Student: The target is a nuclear transport factor 2 family protein from Actinomycetota. Its site is a mostly helical surface with adjoining loops, and the binder is a nanobody.

Target sequence: MAKEHPNVMIAREGFEAFEKGDMGWMDEHLSDDVVWHVGGNSKWAGAYEGKAKVLDMFVRQTQAMGSSPDVDIHDILGNDEHVVTLGTARATGPDGSSAEWKYVQVFHIKDGKAVEVWGMAENDAAVDPFLDRLPG

Starting binder: QVQLQESGGGLVQAGGSLRLSCAASGRTDGITIMAWFRQTPGKEREFVAAITMDGGTALYADSVKGRLTISRGNAKNTVSLQMNVLKPDDTAVYYCAAYVDRDGRLDKYWGQGTQVTVSS

Here is the predicted structure of the unmutated complex.
């Protein structure tokens, strides 16, 4: 069978690293001028412009949750420019609250690095209250 | 240019402890994150821990959670890595990294590394 597109493999590695709290993938695979869009209407929502801000947000949010979300990937589809991931995420916060949501994450990739990322939930009401309860 | 100097490596028995330190010097304005990576021969460097220099928020790889602690030092632009309950699998060269925000450009600097060897 055909191998996965290289960009699909990069994204798959990213979700594996994300589940482990591993900043190394972001360090290697985000462009310096990346823009990362966090969807929804929580206090974390918005555009994080530049790798420095994205790394800072990743570190703070992961610490605020106490552990990384568990992601169950349904499919990853991609080509030379974009990768789209479909799945379900589950997270538990330090106060014992939890959320489960279907998500779509889109990567725009150039030369093995993400230059823009969009994270979106199927239903913001399934996740926004959980995110708003996180410390920080 | 930022220079990073690690110290504190050495030989220790399994179950033992070490404390690594890293100090940044030179043009250190704009350092936003300092981090530790490690590398064994023939393998890629792997992430160990990172800390935000503003606020001291720490992130750890799963393989080291509960055993290793990154903290900011008392001196400006220093970090330490307290390593407890060390295992032979922790044997590696440990590298300090600093991430510096230069008006939207992120510069990354590496130290020379310090060897940690954990014997059984």
């Amino acid at each position: 069978m055909a191998k996965e597109h290289p960009n699909v493999m990069i994204a798959r590695e990213g979700f594996e690293a994300f589940e482990k709290g591993d900043m190394g993938w972001m360090d290697e695979h985000l462009s310096d001028d990346v823009v990362w869009h966090v969807g929804g209407n929580s206090k974390w929502a918005g555009a994080y412009e530049g790798k420095a801000k994205v790394l800072d947000m990743f570190v703070r949010q992961t610490q605020a949750m106490g552990s990384s979300p568990d992601v169950d990937i349904h499919d990853i589809l991609g080509n030379d420019e974009h990768v789209v991931t479909l799945g379900t995420a589950r997270a538990t916060g330090p106060d014992g609250s939890s959320a489960e949501w279907k998500y779509v994450q889109v990567f725009h990739i150039k030369d093995g690095k993400a230059v823009e990322v969009w994270g979106m939930a199927e239903n913001d009401a399934a996740v926004d209250p959980f995110l708003d309860r996180l410390p920080g | 240019q930022v220079q990073l100097q690690e110290s504190g490596g050495g030989l220790v028995q399994a179950g033992g402890s070490l404390r690594l330190s890293c100090a940044a010097s030179g043009r250190t304005d704009g350092i936003t994150i300092m981090a530790w990576f490690r590398q064994t021969p023939g393998k890629e460097r792997e992430f160990v821990a990172a800390i935000t220099m503003d606020g001291g928020t720490a992130l750890y790889a799963d393989s080291v959670k509960g055993r290793l602690t990154i903290s900011r030092g008392n001196a400006k632009n220093t970090v330490s890595l307290q390593m407890n309950v060390l295992k032979p699998d922790d044997t590696a060269v440990y590298y300090c990294a600093a991430y510096v925000d230069r008006d939207g450009r992120l510069d990354k600097y590496w130290g020379q590394g310090t060897q940690v060897t954990v014997s059984s």

Tutor: Every structure and binding effect we discuss is computed, not measured. Residues are numbered sequentially along each chain, not by an antibody scheme.

Student: What does Ala50Val/Leu59Tyr do? In the binder's CDR2, Ala50 touches target Met23, and Leu59 lies against target Gly21, Phe58, Val59 and Thr62.

Tutor: Predicted binding is much weaker than for the starting design, and no reliable pose emerges. Both replacements are larger, so either may crowd this patch.

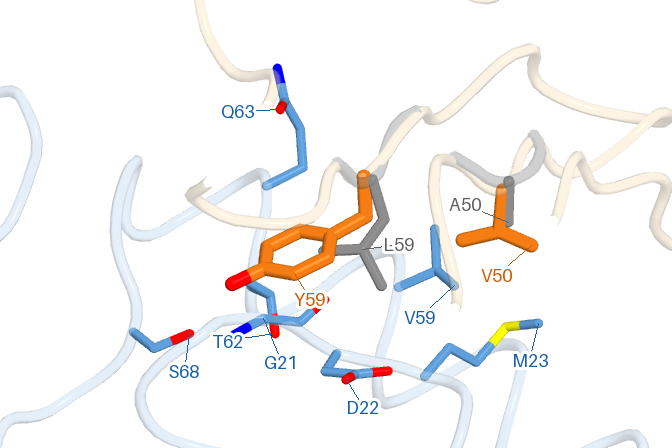
Ala50Val/Leu59Tyr is laid onto the earlier pose, with old side chains gray, new ones orange and target residues, including Gly21, Met23 and Val59, blue. Only one of the repeated predictions is pictured each time, with dashes for its possible hydrogen bonds; the text follows the consensus of the predictions, so the two can differ.

Student: And Tyr99Asp/Asp101Glu, in CDR3? Tyr99 contacts target Met23 and Leu55 and hydrogen-bonds to Asp27, while the binder's Asp101 touches target Ala52.

Tutor: The pair is computed to be highly unfavorable, leaving the binder's placement uncertain. Plausibly, losing the ring costs packing while the new aspartate repels target Asp27.

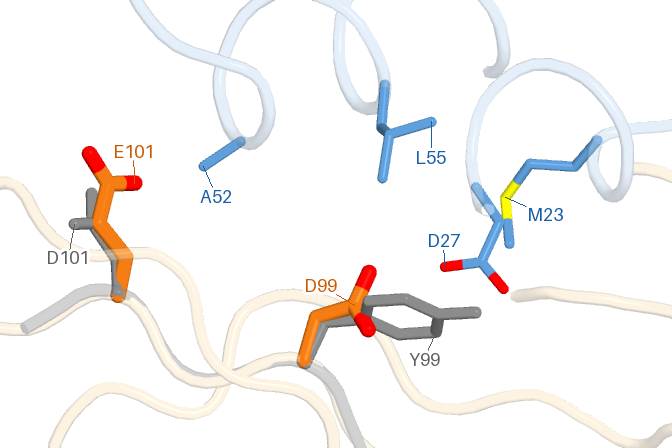
Tyr99Asp/Asp101Glu is overlaid on the earlier pose beside target Met23, Asp27, Ala52 and Leu55.

Student: What about Tyr99Asp/Asp101Val, replacing the same residues?

Tutor: Again predicted binding is much weaker, with no dependable pose. Neither an acidic nor a nonpolar replacement at 101 makes the pair work, which casts suspicion on Tyr99Asp without isolating it.

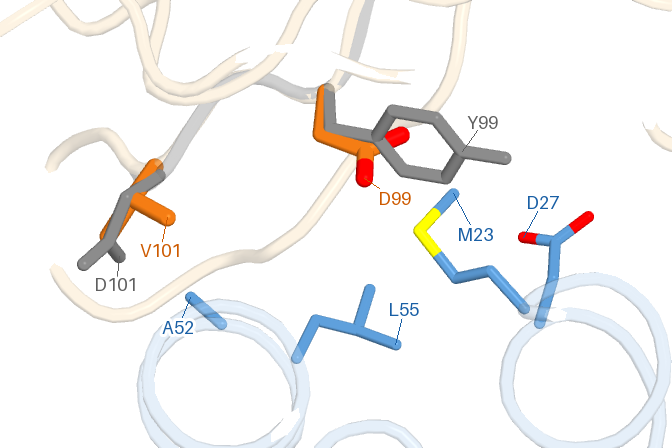
Tyr99Asp/Asp101Val is placed on the earlier pose near target Met23, Asp27, Ala52 and Leu55.

Student: Leu59Phe/Asp101Phe replaces the leucine beside target Val59 and the aspartate beside target Ala52. How does it fare?

Tutor: It is computed to be very unfavorable, and the complex has no settled arrangement. Either ring may be too bulky.

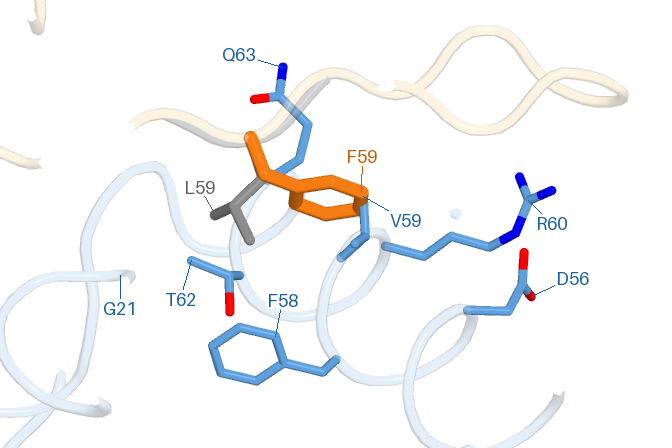
Leu59Phe is superimposed on the earlier pose among target Gly21, Phe58, Val59 and Thr62.

Student: What if Leu59Asn alone changes that leucine, which sits against target Gly21, Phe58, Val59 and Thr62?

Tutor: Predicted binding is far weaker. Asparagine hydrogen-bonds to the backbone of target Gly21 and still touches Val59, but loses Phe58 and Thr62. A polar bond apparently cannot repay the lost nonpolar packing.

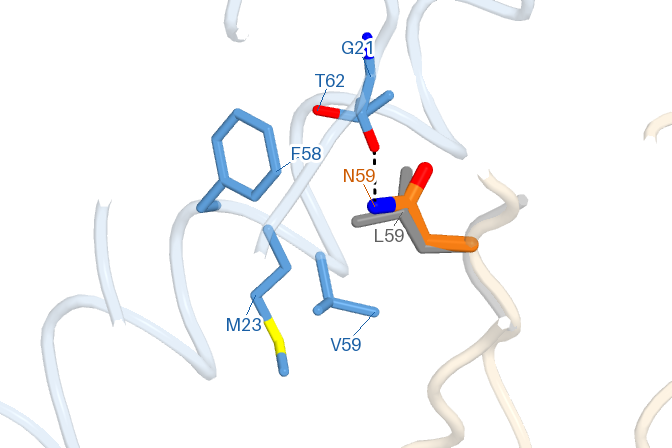
Leu59Asn is shown with target Gly21, Phe58, Val59 and Thr62.

Student: How about Tyr99Ile/Asp101Glu, replacing the tyrosine bonded to target Asp27 and the aspartate touching target Ala52?

Tutor: This variant is computed to be strongly unfavorable and has no trustworthy pose. Isoleucine is hydrophobic but lacks tyrosine's reach and hydroxyl, which may matter, though Asp101Glu could also contribute.

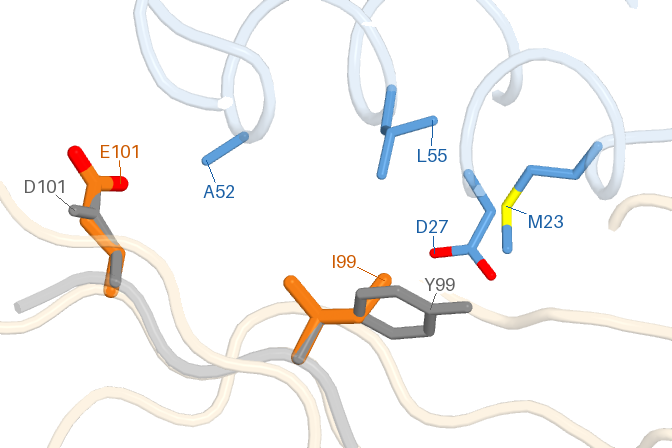
Tyr99Ile/Asp101Glu is laid onto the earlier pose by target Met23, Asp27, Ala52 and Leu55.

Student: What does Thr32Met/Asp107Ser do? Neither Thr32 in CDR1 nor Asp107 in CDR3 touches the target consistently.

Tutor: Predicted binding is stronger, and this variant replaces the starting design as the running best. Met32 reaches target Ala52, Lys53 and Asp56, while the binder's Asp101 shifts from target Ala52 to Lys53. Ser107 makes no lasting contact, so methionine's long, flexible side chain is the likelier cause, although the substitutions are not separated.

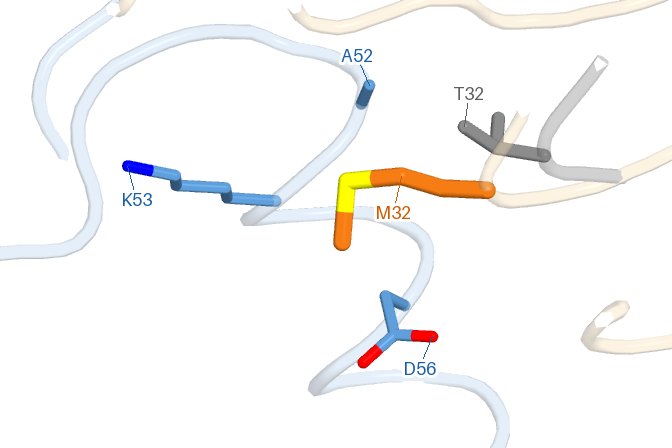
Thr32Met appears beside target Ala52, Lys53 and Asp56.

Student: On that background, what about Met32Tyr/Tyr99Phe? Met32 has those contacts, and Tyr99 touches target Met23, Ala52 and Leu55 and bonds to Asp27.

Tutor: Predicted binding becomes much weaker. Tyr32 retains only target Ala52. Phe99 still meets target Met23, Asp27 and Leu55, but has no hydroxyl for the hydrogen bond. Either loss could be responsible.

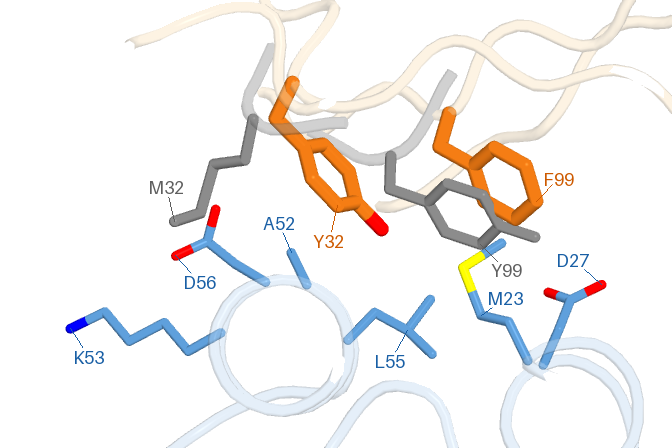
Met32Tyr/Tyr99Phe is drawn with target Met23, Asp27, Ala52, Lys53, Leu55 and Asp56.

Student: And Thr57Ser, in CDR2? In the running best, Thr57 rests against target Val59 and Gln63.

Tutor: The substitution is computed to be favorable and is carried forward. Ser57 contacts target Arg60 and hydrogen-bonds to Gln63, and the binder's Thr52 gains contact with target Asp56. Dropping the methyl group may let the hydroxyl find a better orientation.

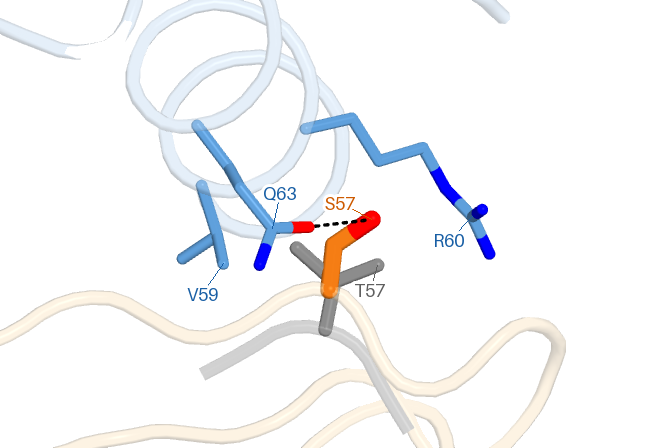
Thr57Ser is shown near target Val59, Arg60 and Gln63.

Student: Asp29Ser/Gly30Ser changes CDR1 residues with no persistent target contact. What happens?

Tutor: Predicted binding is stronger, so both join the running best. Neither serine steadily touches the target, so direct contacts don't explain it. Elsewhere, binder Arg105 gains target Asp32 and Asp33, and binder Lys108 no longer lies near the like charge of target Lys51. The effect may be indirect, through loop shape.

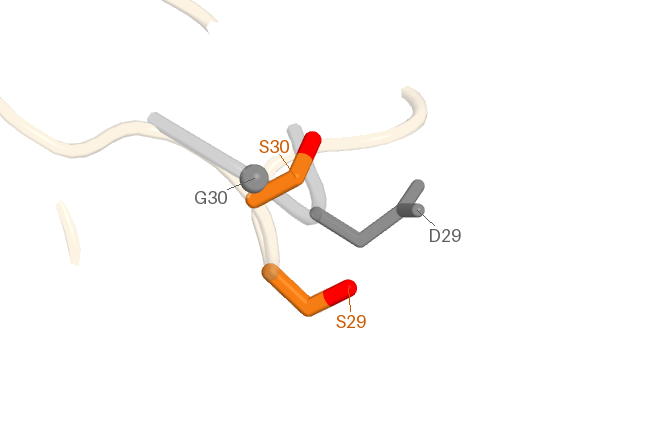
Asp29Ser/Gly30Ser is shown with no target residue close enough to draw.

Student: What does Met32Ala do, given that the methionine lies across target Ala52, Lys53 and Asp56?

Tutor: It makes predicted binding far weaker. Ala32 holds no stable contact, and binder Thr52 loses target Asp56. This single substitution supports the idea that methionine's reach matters.

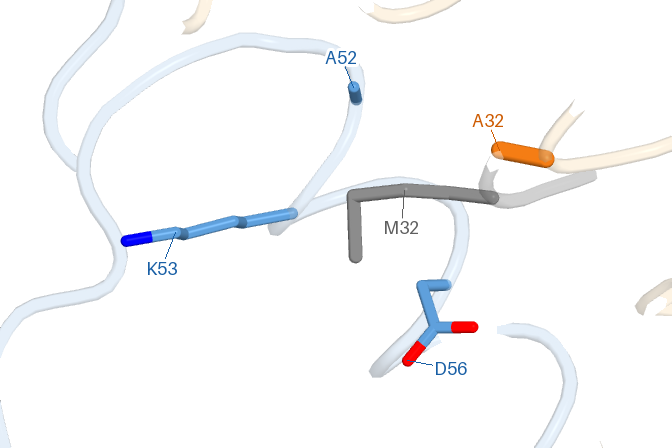
Met32Ala appears with target Ala52, Lys53 and Asp56.

Student: How does Ile33Arg/Ala58Ile fare? Ile33 in CDR1 touches target Leu55 and Asp56, and the backbone of Ala58 in CDR2 hydrogen-bonds to target Gln63.

Tutor: It is computed to be highly unfavorable, with no clear binding arrangement. A long, charged arginine may fit poorly against target Leu55, or the branched isoleucine may disturb CDR2.

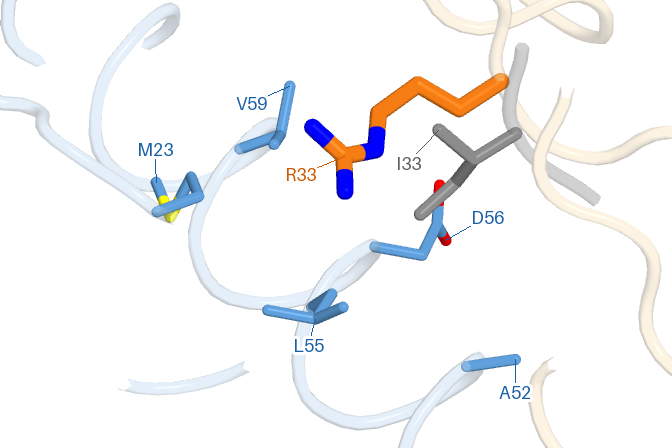
Ile33Arg is drawn among target Met23, Ala52, Leu55, Asp56 and Val59.

Student: What about Gly104Arg? This CDR3 glycine only grazes target Asp32, Asp33, Glu49 and Gly50.

Tutor: Predicted binding is weaker. Arg104 forms a salt bridge with target Glu49, but binder Asp101 loses its bridge to target Lys53, and binder Ala58 its bond to target Gln63. The new pairing seems to cost more than it adds, perhaps because the loop relies on glycine's flexibility.

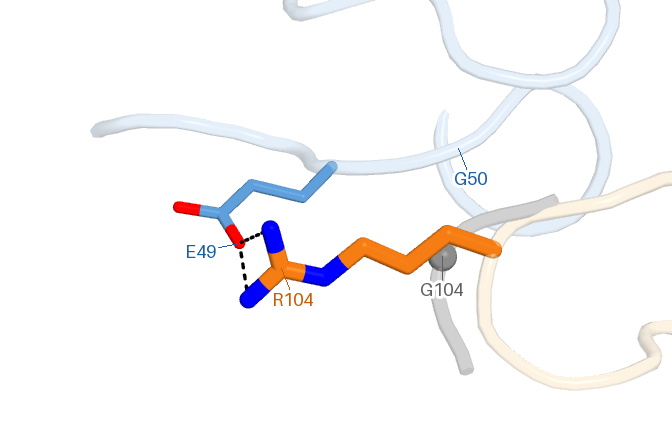
Gly104Arg is shown beside target Glu49 and Gly50.

Student: And Val100Trp/Lys108Gln, also in CDR3? Val100 just brushes target Ala52, and Lys108 forms a salt bridge with target Asp27.

Tutor: The pair is computed to be very unfavorable, and the binder cannot be placed reliably. Glutamine lacks the charge for that bridge, and tryptophan may not fit; either could explain it.

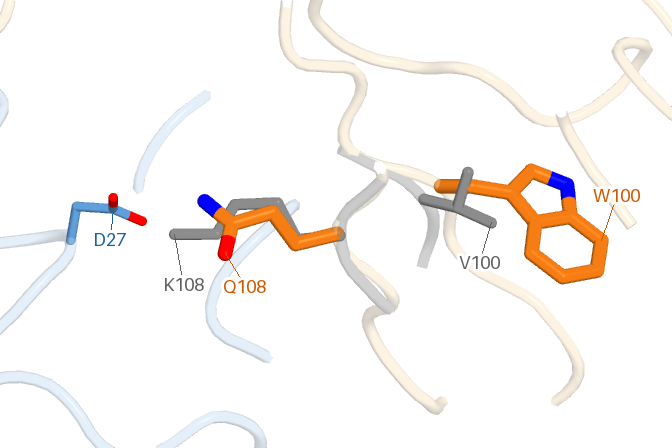
Val100Trp/Lys108Gln is overlaid on the earlier pose with target Asp27.

Student: What does Gly55Asn/Asp101Pro do? Gly55 in CDR2 lightly touches target Arg60, and Asp101 pairs with target Lys53.

Tutor: Predicted binding is much weaker. Asn55 hydrogen-bonds to target Arg60, and binder Asp54 trades its backbone bond to that arginine for a salt bridge. Pro101 touches target Ala52, but the bridge to Lys53 is gone. That loss, or altered flexibility in either loop, may outweigh the gains.

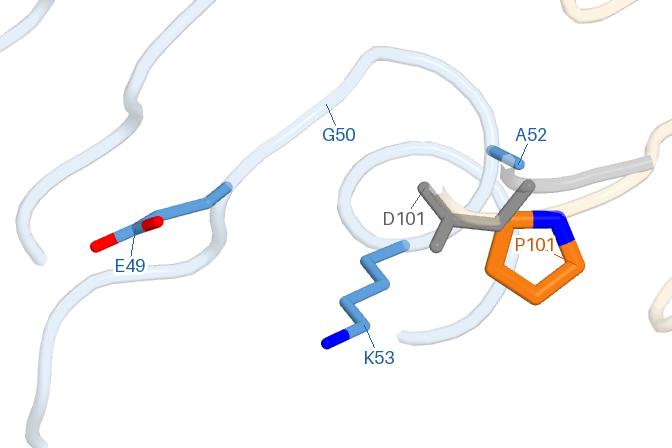
Asp101Pro is drawn near target Glu49, Gly50, Ala52 and Lys53.

Student: Which design is best overall?

Tutor: The one carrying Asp29Ser/Gly30Ser/Thr32Met/Thr57Ser/Asp107Ser, whose predicted binding is much stronger than the starting design's.

Its sequence: QVQLQESGGGLVQAGGSLRLSCAASGRTSSIMIMAWFRQTPGKEREFVAAITMDGGSALYADSVKGRLTISRGNAKNTVSLQMNVLKPDDTAVYYCAAYVDRDGRLSKYWGQGTQVTVSS

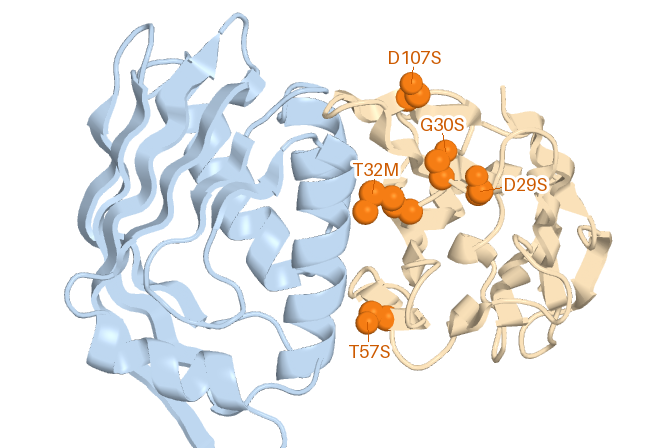
The final complex shows the target in pale blue and the binder in pale orange, with side chains that differ from the start as orange spheres.

Student: So what does this target want from a binder?

Tutor: The predictions favor well-fitted nonpolar side chains on its helices: a long, flexible Met32 across target Ala52, Lys53 and Asp56, and an aliphatic Leu59 against target Val59 and Thr62. Single substitutions support both. They also favor keeping Ile33 by target Leu55, a small Ala50 by target Met23, and Tyr99 with its ring and its hydrogen bond to target Asp27, though that evidence comes from paired substitutions.

Around this core, they favor a small hydroxyl side chain at 57 for target Gln63, and glycine at 104. The best design also pairs binder Asp101, Arg105 and Lys108 with target Lys53, Asp33 and Asp27, respectively, and its serines at 29 and 30 may help indirectly.

The predictions argue against cutting position 32 down to alanine or putting a polar amide at 59 and, less certainly, against aromatic rings at either position or replacing Tyr99. They also warn against adding a hydrogen bond or salt bridge at the expense of existing contacts.